# Substitutions in a minibinder against a bacterial cofactor biosynthesis protein

The target was a bacterial dinitrogenase iron-molybdenum cofactor biosynthesis domain-containing protein, and the design an 87-residue minibinder.

Target sequence: MKIAVTAKGGSLSAQTDERFGRCKYFVIVDSDTMGFTIIENPSFGAASGAGPAAAREISKHSVEVLLTGNVGVNAQQALDAVGVKVVTGIGGLTVKEAVENYLKQQ

Starting binder: SKREKELFKLENKLDDESDKTFDKLGDEDKELAKDFSEFLKKGGLVADFKTPKGMKLTKLMKKAVKKAEELENIDRELNGEPLIPYQ

Predicted structure:
């Protein structure tokens, strides 16, 4: 499955970012291979609509699950509309650690 | 930290409020709001944004700008940068 992680950098070893709409990167991990792609969040710095725009961006990449710290109401609504499962409370981990911890709990 | 978690929640709330304000903008303000958003996306500070000479901001556009100022200072605090003392 494809798992998106909000990140401060573009790698599996990067720190996770607790922010969703205003994070710098999404790291999209294929849980079967641990291969990944990196997306610079186009909403970083936006005046408005950061959360919904971020949700639209990750929906283009077949993301099933998002691992992040927290999401606002508008972002949650947008993620629900595109069918992405949201897991909150992620912080203080690398991207790889966040994905591995999630997979262990499945 | 506890303060960072408070700032993340405040940022989300302000984003939701800013979205509602931008949704209410009339046609003339929508063009200015587009320019403003592009300026901020390029790393511009709200204090440095210049409106066209002689343009009078509507009440809603002023509200949108105020929300952007608050969001900017949350980001600055999260990054350990000095706050900008907006009015």
């Amino acid at each position: 499955m494809k798992i998106a992680v909000t990140a401060k950098g573009g790698s599996l070893s990067a720190q996770t970012d607790e922010r969703f709409g205003r994070c710098k990167y999404f790291v999209i991990v294929d849980s079967d291979t641990m291969g990944f792609t990196i997306i610079e969040n186009p909403s970083f710095g936006a005046a408005s609509g950061a959360g919904p725009a971020a949700a639209r961006e990750i929906s283009k990449h077949s993301v099933e699950v998002l691992l992040t710290g927290n999401v606002g109401v508008n972002a949650q609504q947008a993620l629900d509309a595109v069918g992405v499962k949201v897991v909150t409370g992620i912080g203080g981990l690398t991207v790889k650690e966040a994905v591995e911890n999630y997979l262990k709990q499945q | 930290s506890k303060r960072e978690k408070e700032l993340f929640k405040l940022e989300n709330k302000l984003d939701d409020e800013s979205d509602k304000t931008f949704d209410k903008l009339g046609d003339e303000d929508k063009e200015l709001a587009k320019d403003f958003s592009e300026f901020l996306k390029k790393g511009g500070l709200v204090a440095d944004f210049k409106t066209p000479k002689g343009m009078k901001l509507t009440k809603l556009m002023k509200k949108a700008v105020k929300k952007a100022e608050e969001l900017e200072n949350i980001d600055r605090e999260l990054n350990g940068e000095p706050l900008i003392p907006y009015q």

The site consisted mostly of target loops, including charged E18, R19 and R22, the largely small residues from F44 to G49, and N70 to G72, followed by helical V73 and N74. All structures and outcomes here were computed, and none was measured experimentally. Each round altered the parent sequence, the best binder so far.

## Round 1: D16H and K41D

D16H in helix 1 with K41D in helix 2 scored far below the parent sequence. D16 had hydrogen-bonded to the backbone of target V73 and N74, and K41 had rested against target A46. The variant could not be placed reliably, and either substitution might have been responsible.

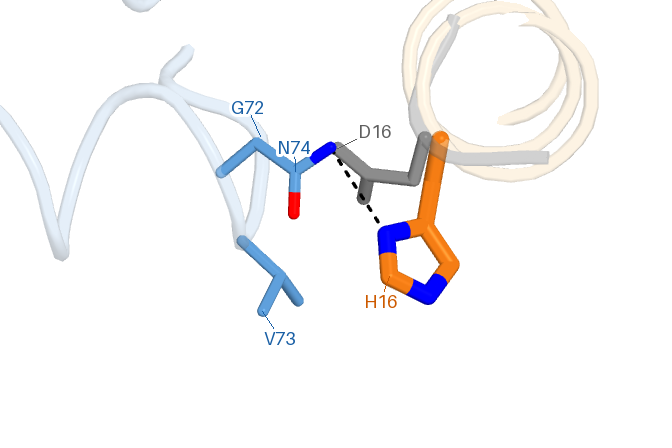
D16H near target G72, V73 and N74, with the old side chain gray, the new one orange and target residues blue. Here and below, any dashes link polar atoms that lie close in one sampled model; the description keeps to bonds found in a majority of the models.

## Round 2: E11S

E11S, in helix 1, was predicted to be strongly deleterious. The glutamate had formed a salt bridge with target R19 and leaned on target R22. No dependable complex emerged, probably because serine lacks both the charge and the reach.

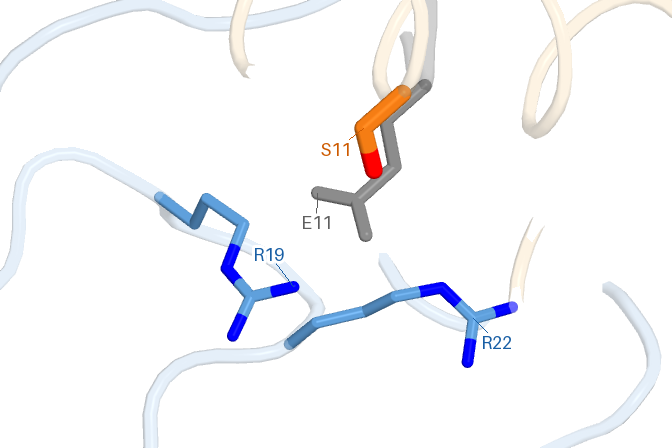
E11S beside target R19 and R22.

## Round 3: L40Q

By the model, L40Q in helix 2 made the design much less likely to bind. Leucine had covered target A47, whereas the variant's placement was uncertain. A polar amide is presumably a poor partner for alanine's methyl group.

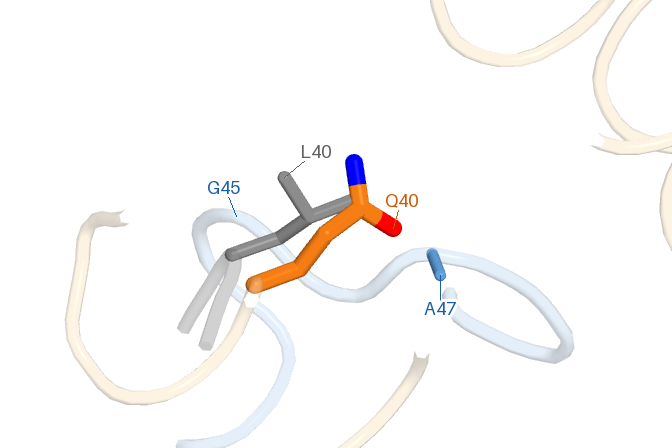
L40Q with target G45 and A47.

## Round 4: F8L and S37N

F8L in helix 1 and S37N in helix 2 together scored below the parent sequence. Leucine kept phenylalanine's contacts with target E18 and R19. Serine had only grazed target A47, while asparagine hydrogen-bonded to the backbone of A47 and S48. However, binder L78 lost touch with target R19, which may have offset that gain.

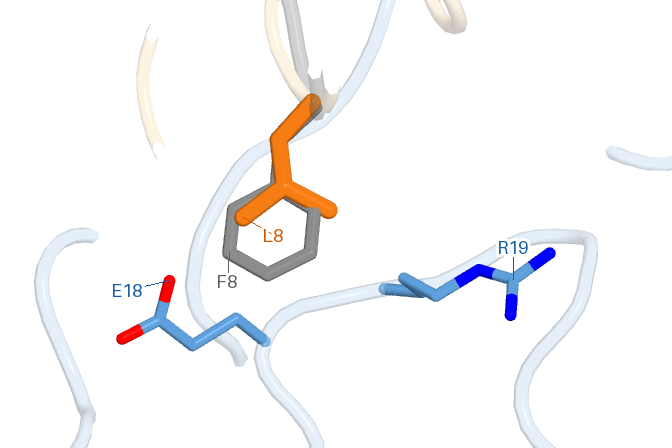
F8L next to target E18 and R19.

## Round 5: D19N

The helix 1 substitution D19N scored far below the parent sequence. Aspartate had hydrogen-bonded to target N74 and the backbone of target G49. Asparagine is similar in size yet gave no trustworthy complex, suggesting a need for the charge or for both hydrogen-bond-accepting oxygens.

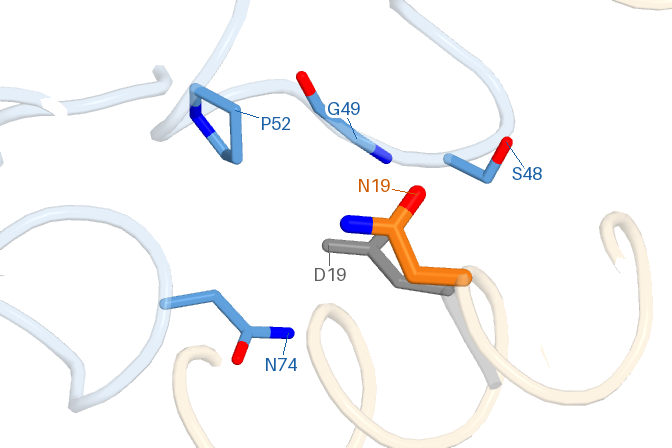
D19N among target S48, G49, P52 and N74.

## Round 6: F22L

The model judged F22L, in helix 1, highly deleterious. Phenylalanine had lain against target S48, and with leucine the binder found no clear position. A broad, nonpolar ring may cover this loop better than a branched chain.

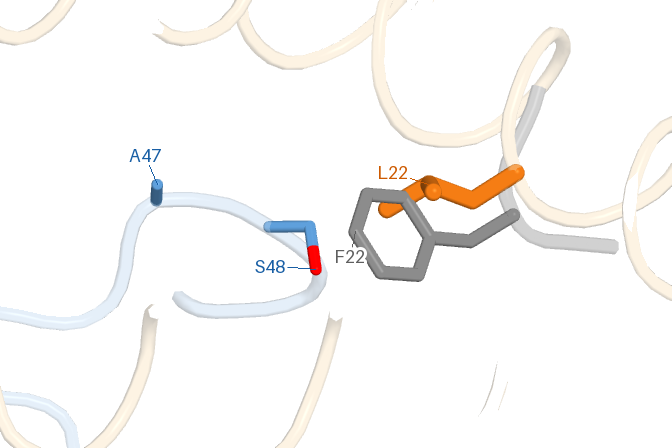
F22L near target A47 and S48.

## Round 7: D16S and S37Y

Pairing D16S in helix 1 with S37Y in helix 2 left the design much less likely to bind, by the model. This removed the carboxylate that bonded to target V73 and N74 and introduced bulk near target A47. Either could explain why the complex became uncertain.

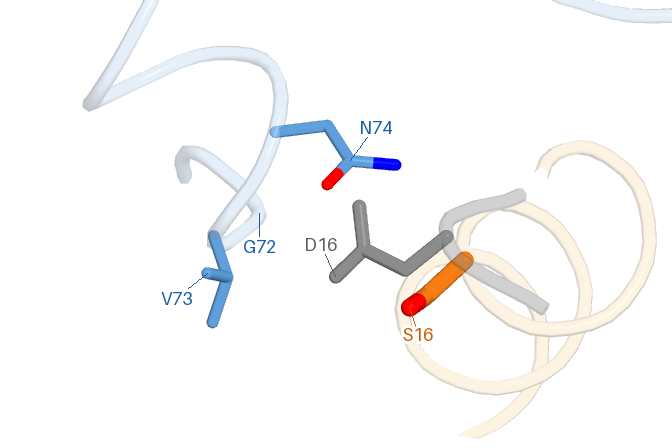
D16S with target G72, V73 and N74.

## Round 8: F8A and N12K

F8A and N12K, both in helix 1, were together predicted to be strongly deleterious. F8 had covered target E18 and R19, and N12 had touched target G72. No reliable arrangement resulted, perhaps because alanine offers little surface or because lysine brings positive charge toward an arginine-bearing site.

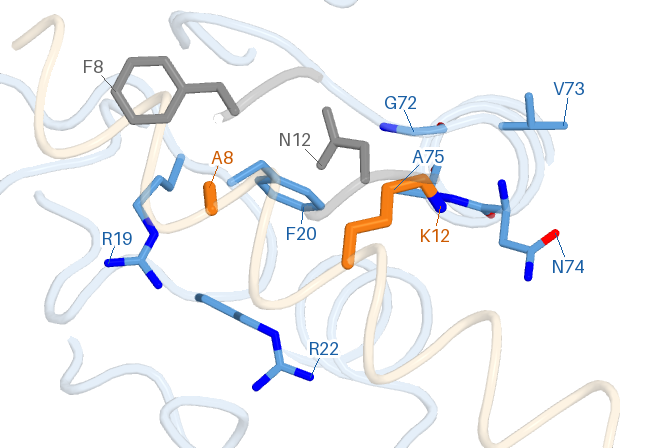
N12K and F8A, laid onto the earlier design's pose, near target R19, R22, G72 and N74.

## Round 9: F8H and N12I

At the same positions, F8H with N12I scored below the parent sequence. Histidine still met target E18 and R19, but residue 12 shifted from target G72 to N70. Binder D16 also lost its backbone hydrogen bonds to target V73 and N74, a plausible source of the decline.

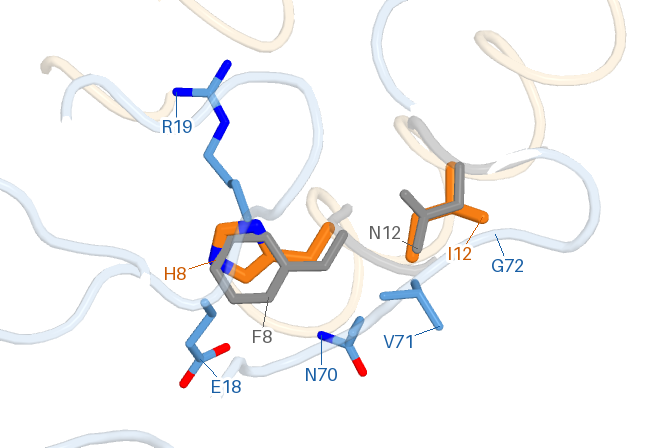
F8H and N12I facing target E18, R19, N70 and G72.

## Round 10: E72Q

E72Q, in helix 3, was predicted to be beneficial and entered the parent sequence. It removed a negative charge, but neither residue touched the target consistently, so the contacts did not explain the gain.

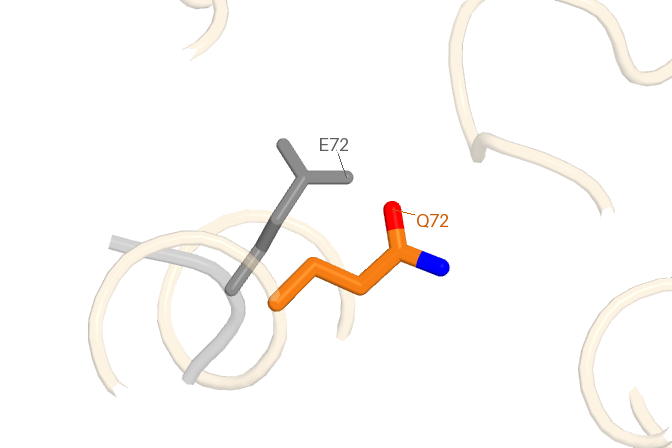
E72Q, with no target residue close enough to draw.

## Round 11: K53E and D75W

K53E in a loop and D75W in helix 3 scored far below the parent sequence. K53 had made no lasting target contact, while D75 had formed a salt bridge with target R19. The variant could not be positioned convincingly. Replacing that acid with a bulky ring was the likelier cause, though it was not tested alone.

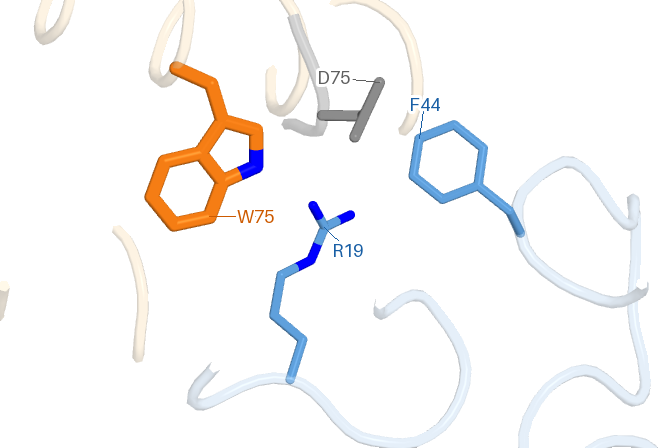
D75W, laid onto the earlier design's pose, beside target R19 and F44.

## Round 12: S18A and S37D

S18A in helix 1 with S37D in helix 2 scored above the parent sequence, and both were carried forward. Residue 18 gave up its hydrogen bond to the backbone of target A47, only brushing A47 and S48 as alanine. Residue 37, previously in marginal contact, now bonded to that backbone and nestled against A47, while binder L71 reached target R22. Aspartate suits backbone NH groups, but the gain belonged to the pair.

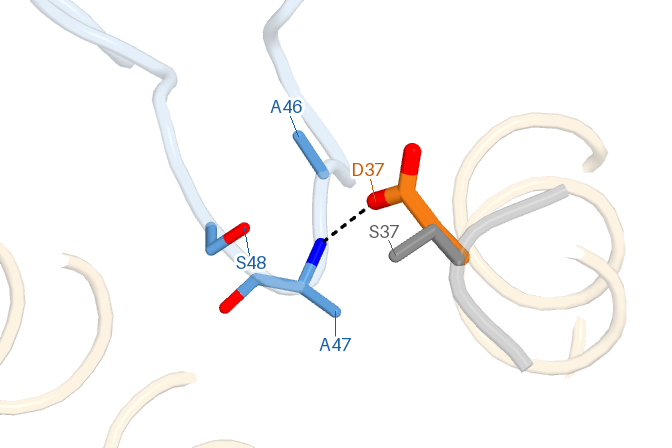
S37D alongside target A46, A47 and S48.

## Round 13: F22H and L78Q

Combining F22H in helix 1 with L78Q in helix 3 was predicted to be highly deleterious. F22 had by now spanned target A47 and S48, but histidine reached only S48. Glutamine replaced leucine's packing against target R19 with a hydrogen bond, and binder E11 lost its salt bridge to that arginine. Nonpolar cover may have mattered more than the new bond.

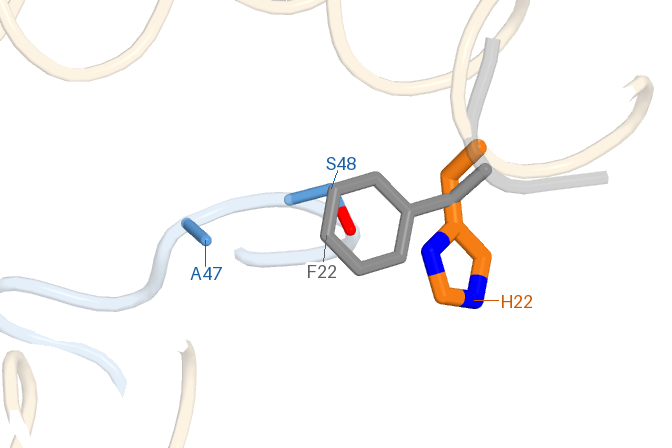
F22H near target A47 and S48.

## Round 14: K5E and K20E

With K5E and K20E in helix 1, the design was more likely to bind, by the model, and both joined the parent sequence. Residue 5 exchanged a salt bridge with target E18 for a potentially repulsive pairing of acids, and residue 20 made no persistent target contact in either form. These contacts did not account for the improvement, although a more negative binder might suit the target's arginines.

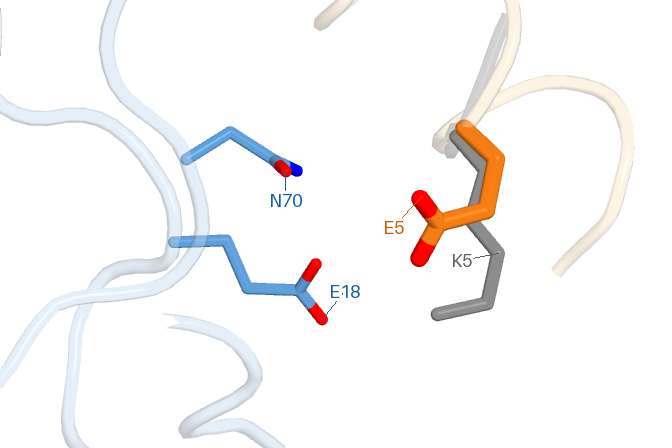
K5E with target E18 and N70.

## Round 15: E11N and L40H

E11N in helix 1 plus L40H in helix 2 scored far below the parent sequence. The variant lacked both the acid paired with target R19 and the leucine covering target A47, and its placement was unreliable. This echoed rounds 2 and 3 without separating the two effects.

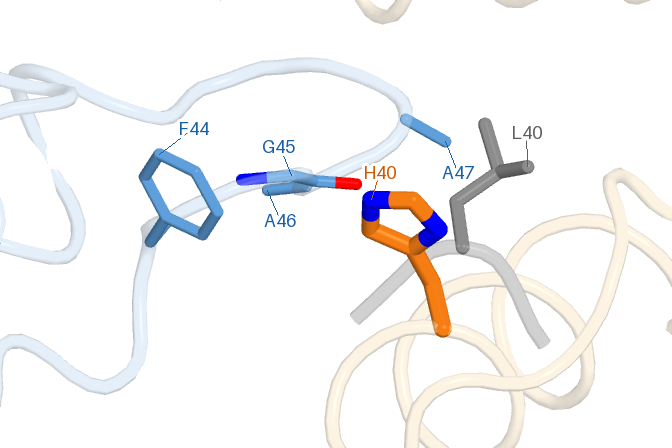
L40H beside target F44, G45, A46 and A47.

## Round 16: D16P and F36Y

The model rated D16P in helix 1 with F36Y in helix 2 as strongly deleterious. Proline, which can distort helices, touched target V73 but made none of aspartate's hydrogen bonds to V73 and N74. Tyrosine lost phenylalanine's contact with target A47. The E11 salt bridge to target R19 and D15's packing against target R22 also disappeared, suggesting a wider disturbance.

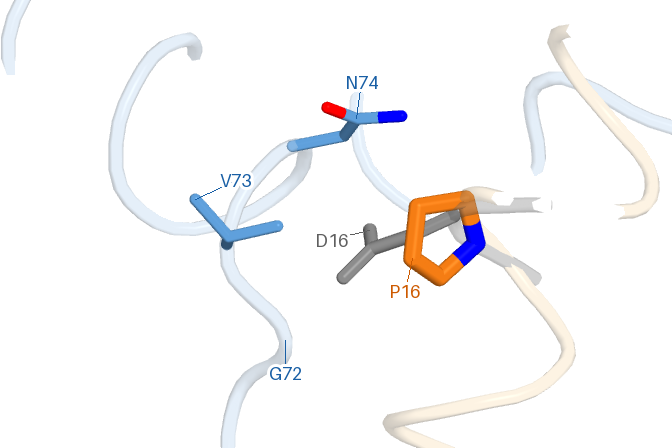
D16P near target G72, V73 and N74.

## Round 17: D37V and D75E

D37V in helix 2 and D75E in helix 3 made binding much less likely, by the model. Valine, whose side chain cannot hydrogen-bond, lost contact with target A47. Glutamate kept the salt bridge to target R19 but lay against R22 instead of F44. Binder A68 reached target A47, yet F22 left it, E11 lost its salt bridge and D15 stopped packing against target R22. The interface seemed to have shifted.

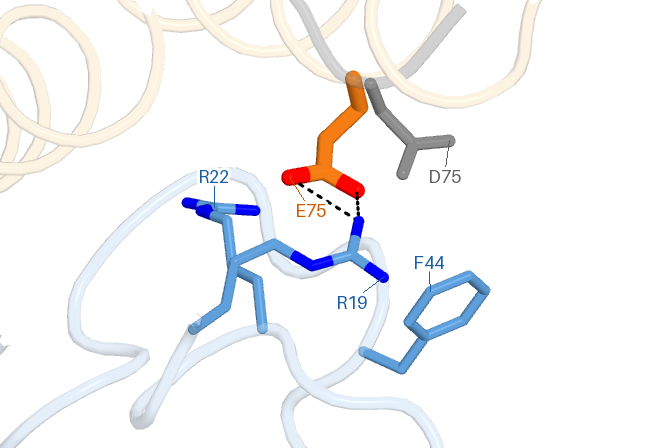
D75E among target R19, R22 and F44.

## Round 18: D15E and D16S

The helix 1 neighbors D15E and D16S together scored far below the parent sequence. Glutamate preserved aspartate's packing and salt bridge with target R22, whereas serine lost hold of target V73 and N74. That pointed toward position 16, although D16S was never tried alone.

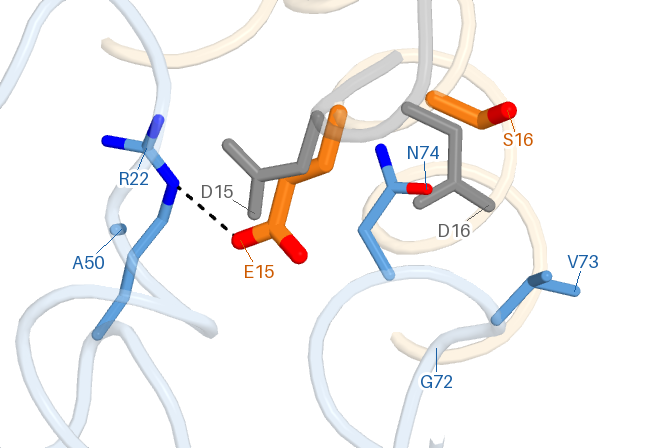
D15E and D16S facing target R22, V73 and N74.

## Round 19: D37M and K41N

D37M with K41N, both in helix 2, was predicted to be highly deleterious. Methionine still touched target A47 but lost the backbone hydrogen bond. Asparagine only skimmed target G45 to A47, where the longer lysine had rested against A46. Binder F36 and D75 also parted from target A47 and F44, respectively, suggesting a looser fit along this loop.

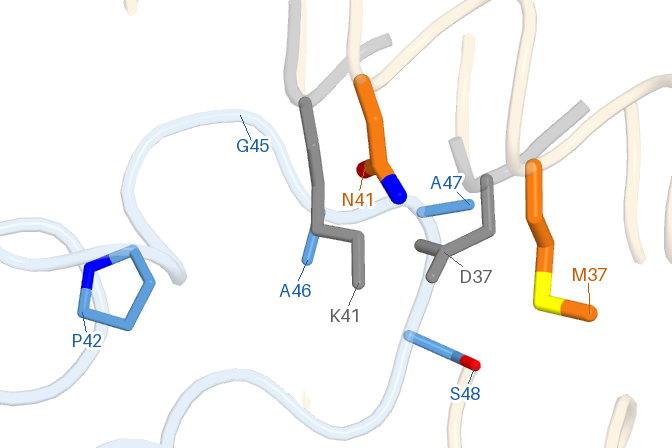
D37M and K41N along target G45, A46, A47 and S48.

## What the target wants from a binder

The best design came from round 14 and carried K5E, S18A, K20E, S37D and E72Q. It scored far above the starting binder, with a confidently predicted interface.

Final binder: SKREEELFKLENKLDDEADETFDKLGDEDKELAKDFDEFLKKGGLVADFKTPKGMKLTKLMKKAVKKAEELQNIDRELNGEPLIPYQ

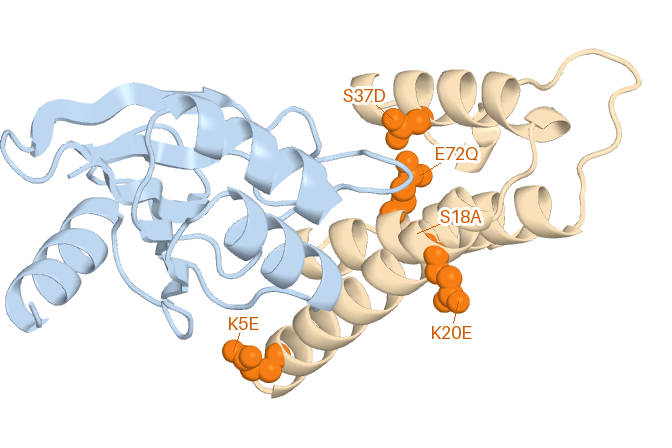
The final complex, with the target pale blue, the binder pale orange and side chains that differ from the start as orange spheres.

The predictions favored acids facing the target's arginines: binder E11 and D75 at R19, and binder D15 at R22. They also favored aspartates at exposed backbone, with binder D16 at target V73 and N74, D19 at G49 and D37 at A47. Around these, the preferred design kept nonpolar cover from binder F22, F36 and L40 over target A47, and from F8 and L78 over target R19. Binder N12 and K41 stayed against target G72 and A46.

Single substitutions gave the clearest evidence, arguing against removing the acid at 11 or 19, making 40 polar or giving up the phenylalanine at 22. Support for the other interface positions came from paired changes or contacts alone, though every variant lacking D16 scored far lower. The predictions favored keeping this core intact and exploring its periphery, without assuming that an added hydrogen bond would help or that a lost salt bridge would hurt.